Editing a minibinder against a bacterial response regulator domain

The target is a bacterial response regulatory domain-containing protein.

Target sequence: MKAKKLRILLVEDNPEDVLIAERSLMKANMREKSELFVVRDGQEALDFLRHKGKFPDAARPDLILLDLKLPKVNGHEVLAEIKADDRLRRIPVIVLTVSEREEDMVKAYNSGASGYITKPPSSAEFAKVIETVLDYWRISELPSQSGNGVESR

Starting binder sequence: GEKEEDEEELKRLQIRWFRLQRKVANGEDSPEVYKELREVSRKIFKLSKKVGSSIFLFDPFGPQ

The two are predicted to dock like this:
Amino acid sequence: MKAKKLRILLVEDNPEDVLIAERSLMKANMREKSELFVVRDGQEALDFLRHKGKFPDAARPDLILLDLKLPKVNGHEVLAEIKADDRLRRIPVIVLTVSEREEDMVKAYNSGASGYITKPPSSAEFAKVIETVLDYWRISELPSQSGNGVESR
Amino acid sequence: GEKEEDEEELKRLQIRWFRLQRKVANGEDSPEVYKELREVSRKIFKLSKKVGSSIFLFDPFGPQ
């Protein structure tokens, strides 16, 4: 019971991006510390979070990575429903998208996104971005230390 | 140089942001926590644009 696994819900329809995220988590220093759950459309995302449909026993995620372009219930609708629900709104939601447009970033921010990740064009760069987020989340779980540089303002 | 310093500062702020988000998720969400989240988020936004980072992190309240 020393360290709780970081539970991540990835909401992503693109199988190549799912594979990249899965591979990033299977690296040795992450797989024992993280657990990835994947759903492929917006309705499944809401069912997972609400413990309905196929997901009556779903774990509560610590972090949601949400692609905005999803079939059925789109990512903006998923985000709005998460942030309107008192049980779910405290879960950070980081939006994933290929868009570098400031309008899209502002829209995600206005909808209550906790963050915005622009998907880089290469698979290697995208994997690095995912690994960075996972690593920083892991480091943030460590107790703060007196005088350490990580805690410096 | 300057870019390396900015990237190191960005890393430190992003780790701090996640730590604050964990406090919020655990119900430790005093006004001081939210104030720091807003401040850290603003710094992250500026630095991310400056260094060309793919990762932007926001405050929990969103825009007004």

All structures and binding effects here come from computed models of the complex, not from measurements.

Q: The binder's F56 rests on target M105 and pairs its backbone with target Y116, while its D59 hydrogen-bonds to target Y109. What follows from F56→M and D59→I?

A: The modelled interface deteriorates, so the starting design remains the current lead. M56 keeps both contacts, but I59 only grazes Y109, and binder P63 leaves target Y109 and N110, although binder Q21 gains target P92. A loosened loop or the missing aromatic ring could be responsible.

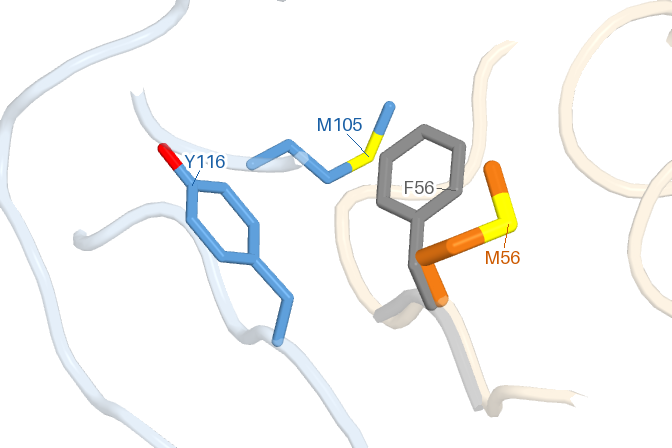
F56→M beside target M105 and Y116, with the old side chain gray, the new one orange and target residues blue. Here and below, any dashes link polar atoms that lie close in one sampled model; some don't hold up in repeat predictions, and the text doesn't count them.

Q: Binder A25, in the first helix, and G27, in the following loop, hardly reach target R90. How does a candidate with A25→N and G27→Y fare?

A: It is superior by the score and becomes the current lead. N25 hydrogen-bonds to the backbone of target D62 and, along with binder Q21, contacts target P92. Y27 lies against R90. The larger side chains probably reach surface that alanine and glycine leave unused, though their contributions cannot be separated.

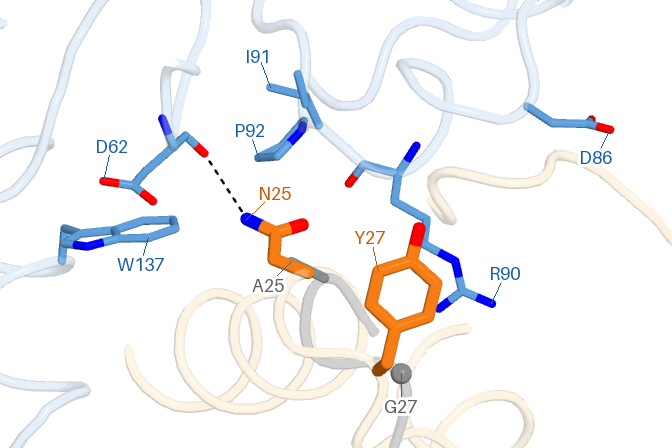
A25→N and G27→Y near target D62, R90 and P92.

Q: Binder R22, in the first helix, hydrogen-bonds to target S140 and the W137 backbone and forms a salt bridge with target E141. Binder D29 forms another with target R90. What do R22→K and D29→M do?

A: They are predicted to destabilize the complex and are dropped. Lysine preserves the arginine's contacts, whereas M29 finds no lasting partner and binder V24 loses its backbone hydrogen bond to R90. Removing the negative charge beside R90 is the likelier cause.

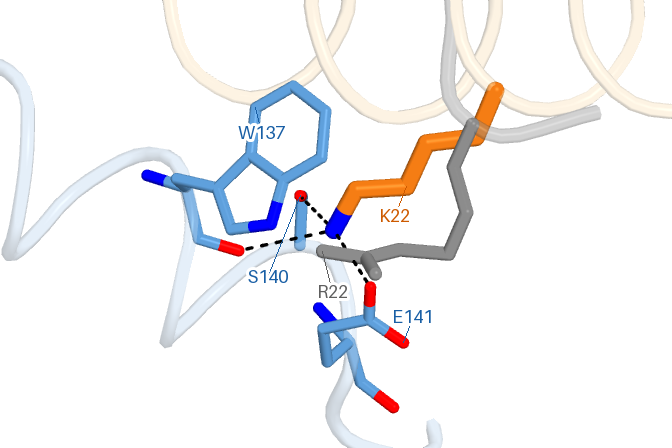
R22→K with target W137, S140 and E141.

Q: In the binder's tail loop, F58 contacts target M105, Y109 and A113 through Y116. What if F58→S accompanies R22→V, which replaces the arginine touching target W137, S140 and E141?

A: The candidate is inferior by the score and is set aside. S58 hydrogen-bonds to the target backbone at A113 and S114 but stays packed only against Y109. V22 touches the arginine's neighbours without its hydrogen bonds or salt bridge. Serine's new bonds apparently cannot repay the combined losses.

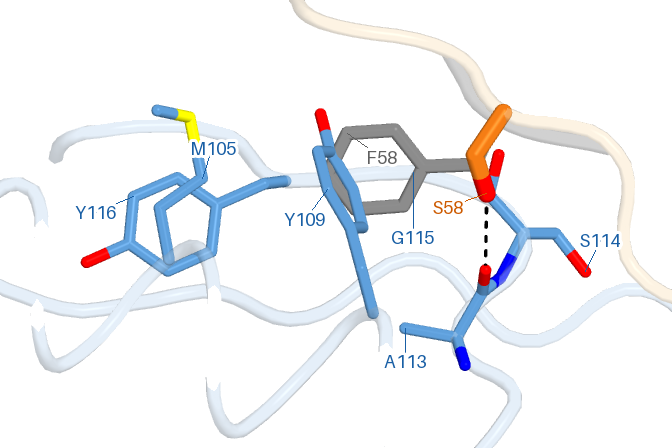
F58→S among target M105, Y109 and A113 through Y116.

Q: Binder F18, in the first helix, sits against target I94, Y136 and W137. Binder S54, just before the strand, bonds backbone to backbone with target T118. What comes of F18→Y and S54→R?

A: The modelled interface improves, and both edits join the current lead. R54 keeps the backbone pairing, adds hydrogen bonds to T118, forms a salt bridge with target E100 and lies against target P120 and V129. Y18 retains Y136 and W137 but loses I94. The contacts suggest that arginine's long reach matters more, although neither edit is tested alone.

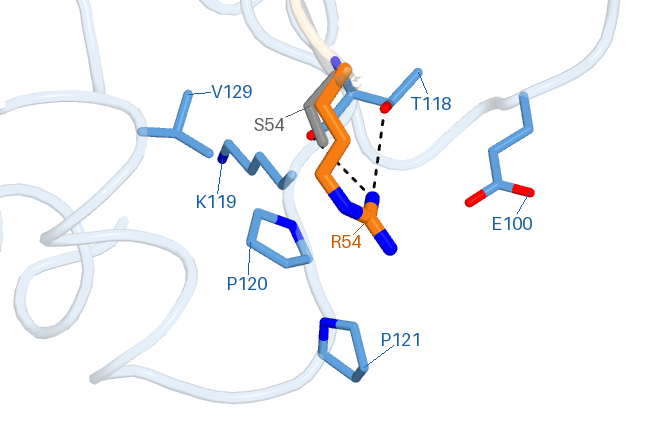
S54→R with target E100, T118, P120 and V129.

Q: Binder R22 now hydrogen-bonds to target S140 and touches target E141, while binder F56 still meets target M105 and Y116. How about R22→Y with F56→N?

A: This pair is predicted to destabilize the complex, leaving the current lead in place. Y22 leans on target W137 and gives up the S140 bonds. N56 keeps the same partners, but a small polar amide is probably a poorer neighbour for methionine than a ring is. Either edit may contribute.

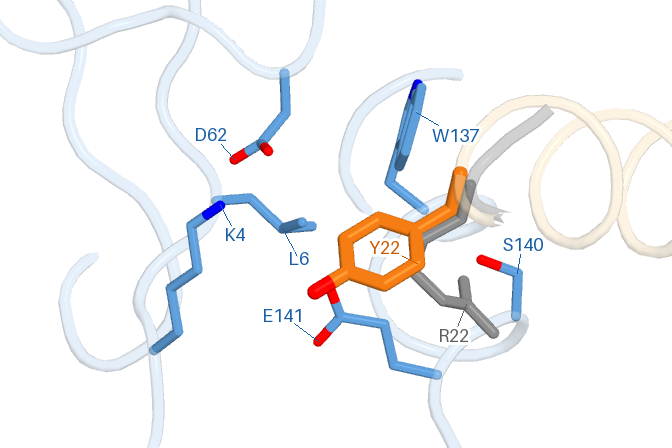
R22→Y near target W137, S140 and E141.

Q: Binder V24 touches target R90 and hydrogen-bonds to it through the backbone. What happens when V24→I is combined with F56→Y, at the strand position facing target M105 and Y116?

A: The edits are predicted to stabilize the complex, and both are carried forward. Each new residue keeps its predecessor's partners, so the contacts do not explain the gain. A subtly closer fit of the slightly larger side chains is one possibility.

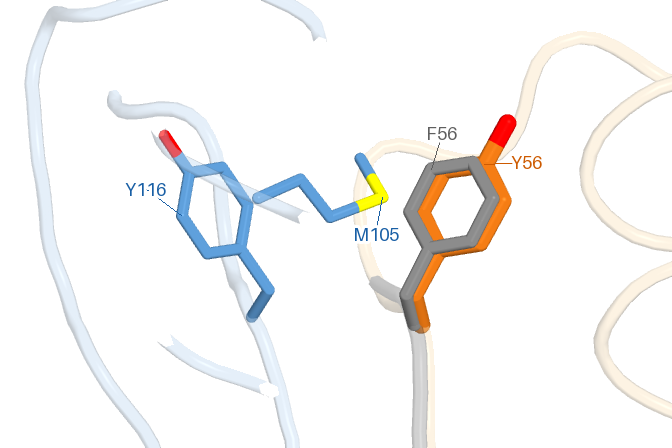
F56→Y beside target M105 and Y116.

Q: Binder R19, in the first helix, touches target S140 and hydrogen-bonds to its backbone. Binder L57, in the strand, rests on target I94. What is the effect of R19→Q and L57→F?

A: The modelled interface deteriorates sharply, and neither edit is kept. Q19 touches S140 without the hydrogen bond. F57 still meets I94, but binder R54 loses target V129 and binder I55 loses target T132. The bulkier ring may push the neighbouring segment out of place.

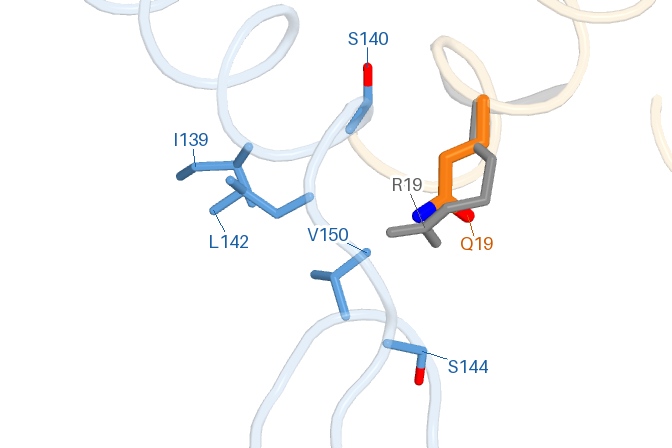
R19→Q with target I139, S140 and L142.

Q: Binder E7 has no lasting contact with the target, and binder Y18 lies against target Y136 and W137. Where do E7→K and Y18→F lead?

A: The candidate is about level by the score, so the current lead stands. K7 also stays clear of the target, while F18 adds target I94 and V133. Either ring seems to serve here, which supports the inference that S54→R supplies the earlier gain.

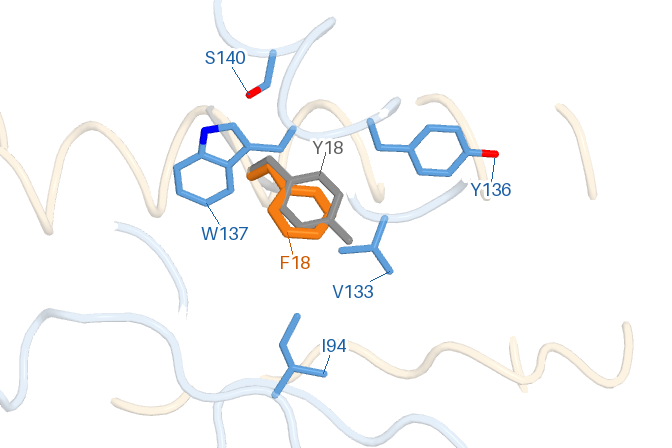
Y18→F among target I94, V133, Y136 and W137.

Q: Binder D29 holds its salt bridge to target R90, and binder F58 spans target M105, Y109 and A113 through Y116. What do D29→W and F58→L bring?

A: They are predicted to destabilize the complex greatly and are discarded. W29 settles on nothing, and binder I24 loses its backbone bond to R90. L58 no longer reaches M105 or Y116. Both replacements of D29 coincide with losing that backbone bond, suggesting that aspartate helps position R90, though the smaller residue at 58 may share the blame.

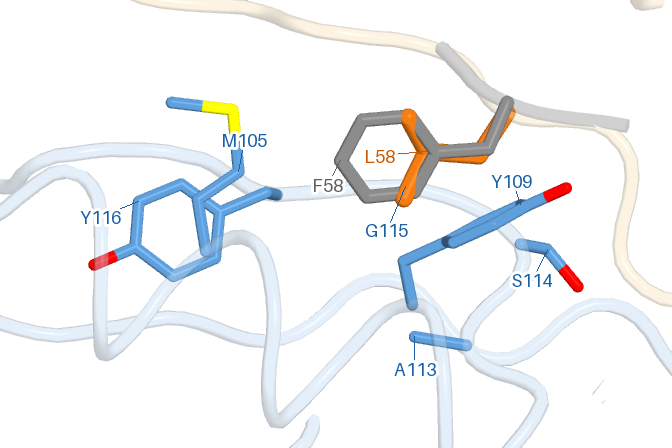
F58→L with target M105, Y109 and Y116.

Q: In the binder's tail, P60 touches target S114 and Q64 touches target Y109. How does the complex respond to P60→K and Q64→R?

A: Its predicted stability is essentially unchanged, and the edits are not adopted. K60 meets target Y109 and G112, R64 only brushes target R89, and binder D59 hydrogen-bonds to Y109. Binder Q21 and I24 each lose a contact with target R90, so gains and losses may cancel.

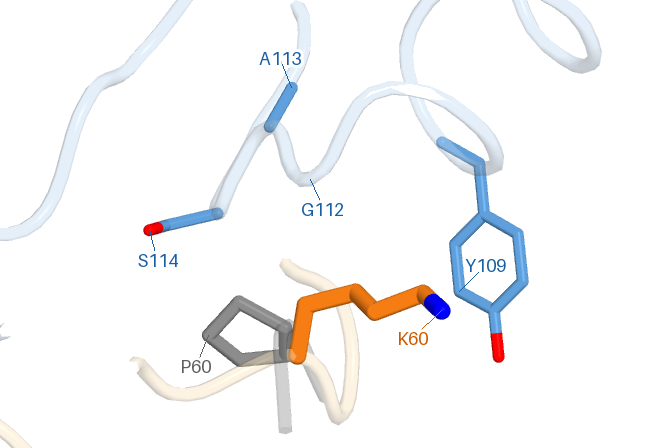
P60→K near target Y109, G112 and S114.

Q: Binder K11, in the first helix, rests on target Y136. What results from K11→Y together with F58→S, which replaces the ring lying against target M105, Y109 and Y116?

A: By the score, this candidate is far inferior, and the current lead holds. Y11 adds target I139. S58 again trades most of the ring's packing for hydrogen bonds to the target backbone. That lost nonpolar coverage is a plausible cause, though a cost from Y11 cannot be excluded.

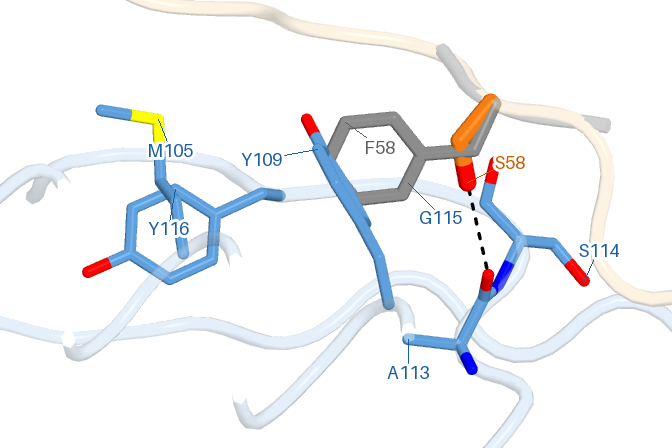
F58→S beside target Y109, A113 and S114.

Q: G1, at the binder's amino terminus, has no regular target partner, while binder R19 bonds to the backbone of target S140. What about G1→S with R19→Q?

A: The modelled interface holds about steady, and the current lead is retained. S1 remains unengaged, and Q19 again touches S140 without bonding. That hydrogen bond therefore looks dispensable, pointing to L57→F as the main liability in the earlier pairing with R19→Q.

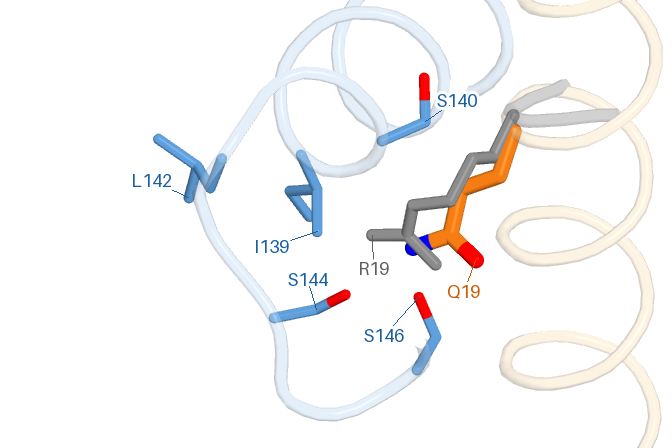
R19→Q near target I139, S140 and S144.

Q: Along the binder's first helix, Q14 touches target Y136, and R22 engages target S140 and E141. How do Q14→W and R22→Y turn out?

A: The modelled interface deteriorates severely, so both are rejected. W14 adds target I94, while Y22 leaves S140 and E141 for target L142. Despite some new contacts along the helix, binder I15, Q21 and Y56 lose contacts with target Y136, R90 and M105, respectively. The large rings may shift the binder, compounding the loss of arginine's hydrogen bonds.

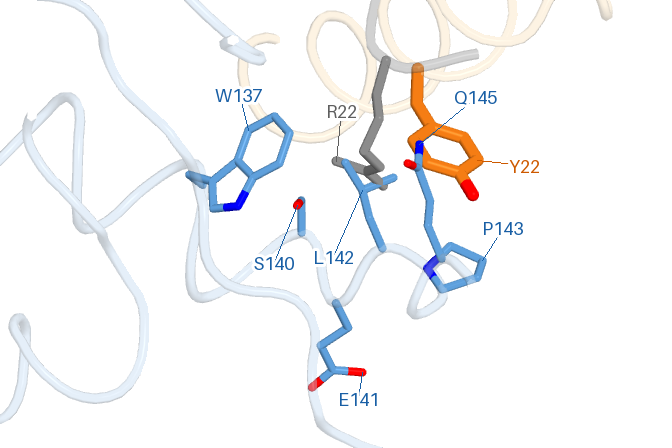
R22→Y with target S140, E141 and L142.

Q: Binder Y18 meets target Y136 and W137, and binder F58 covers the patch around target M105, Y109 and Y116. What happens with Y18→L and F58→L?

A: The result is inferior by the score and goes no further. L18 keeps both partners, but L58 again misses M105 and Y116. Being hydrophobic appears insufficient at 58 without a ring's reach, although the smaller surface of L18 could also matter.

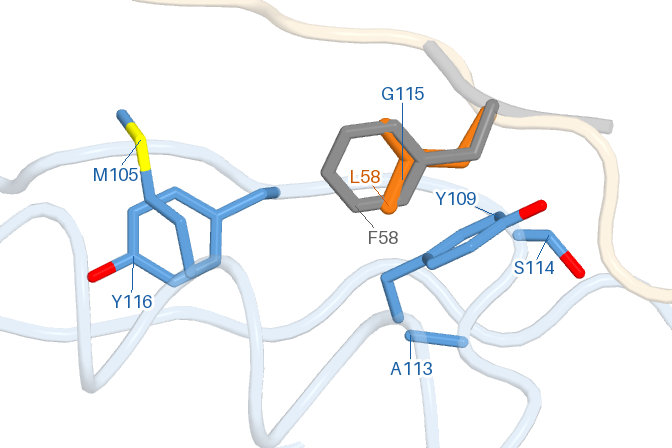
F58→L among target M105, Y109 and A113 through Y116.

Q: Binder N25 now hydrogen-bonds to target R60 and touches target I91. R42, in the binder's second helix, has no consistent target contact. What do N25→R and R42→K change?

A: The score hardly moves, and the current lead stays. R25 forms a salt bridge with target D62 but also approaches the positively charged target K4, so repulsion may offset attraction. K42 remains outside the interface.

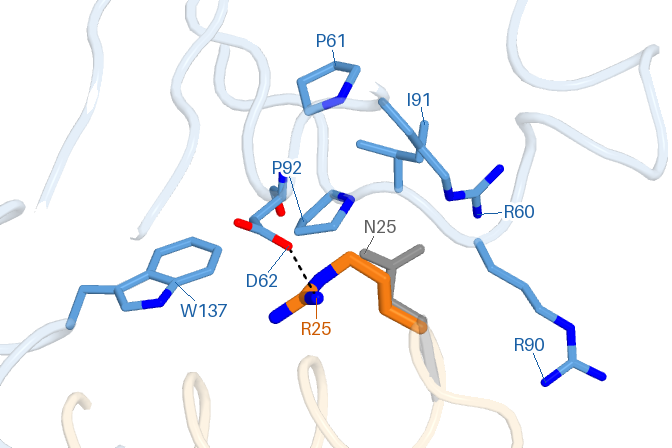
N25→R near target R60, D62 and I91.

Q: With binder K11 against target Y136 and binder P60 against target S114, how does a candidate bearing K11→Y and P60→S compare?

A: Its edits are predicted to destabilize the complex and are left behind. Y11 touches only Y136, and S60 moves to target G112. The contacts offer no clear explanation. Since the candidate with lysine at 60 is tolerated, proline itself seems inessential, and tyrosine at 11 remains a suspect.

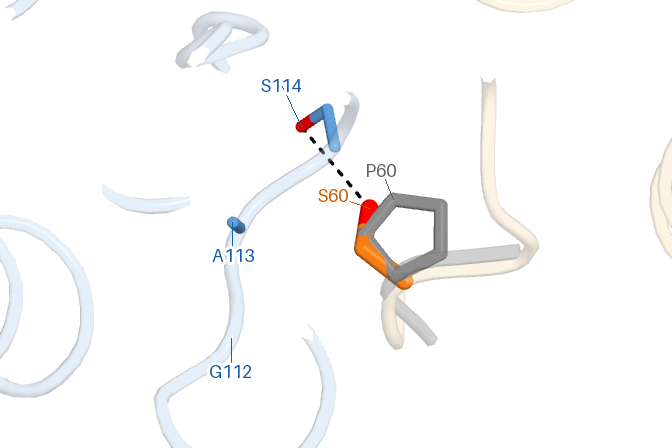
P60→S beside target G112, A113 and S114.

Q: Binder Y27 lies on target R90, and binder F58 contacts target M105, Y109 and A113 through Y116. What follows when Y27→F removes a hydroxyl and F58→Y adds one?

A: The modelled interface neither improves nor deteriorates appreciably, so the current lead is kept. F27 still meets R90, and Y58 retains every partner except M105. At both positions, the ring seems more important than the hydroxyl.

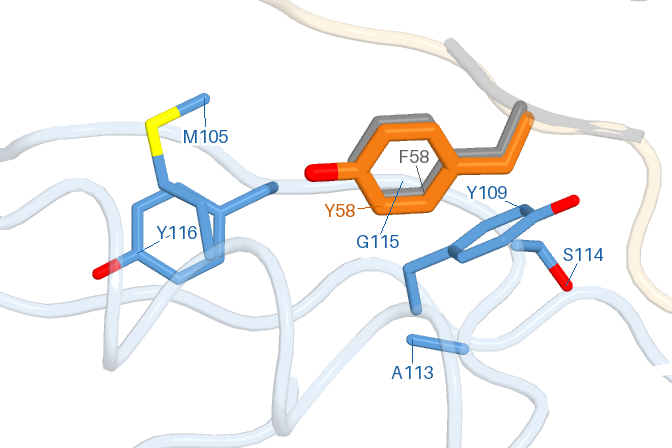
F58→Y with target M105, Y109 and Y116.

The best design overall carries F18→Y, V24→I, A25→N, G27→Y, S54→R and F56→Y. It is far superior to the start by the score, and its interface is predicted with confidence.

Final binder sequence: GEKEEDEEELKRLQIRWYRLQRKINNYEDSPEVYKELREVSRKIFKLSKKVGSRIYLFDPFGPQ

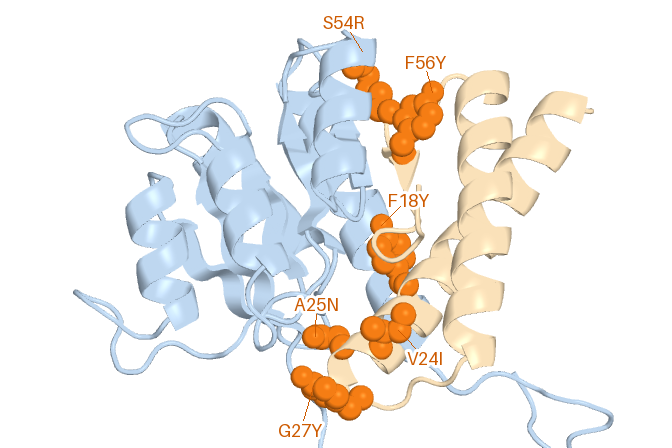
The whole final complex, with the target pale blue, the binder pale orange and side chains that differ from the start as orange spheres.

The predictions favor a binder whose segment from 54 to 58 pairs with the target backbone at T118, Y116 and S114. Within it, they favor arginine at 54, aliphatic residues retained at 55 and 57, and aromatic rings at 56 and 58. On the binder's first helix, they favor phenylalanine or tyrosine at 18 against target Y136 and W137, and a positively charged hydrogen-bond donor at 22 beside target S140 and E141. Around target R90, the preferred binder has isoleucine at 24, a polar residue at 25, a ring at 27 and aspartate at 29.

The predictions disfavor candidates with serine or leucine at binder position 58, phenylalanine at 57, valine or tyrosine at 22, or hydrophobic residues at 29, and they cast doubt on tyrosine at 11. Because the edits come in pairs, each of these single-position preferences is an inference.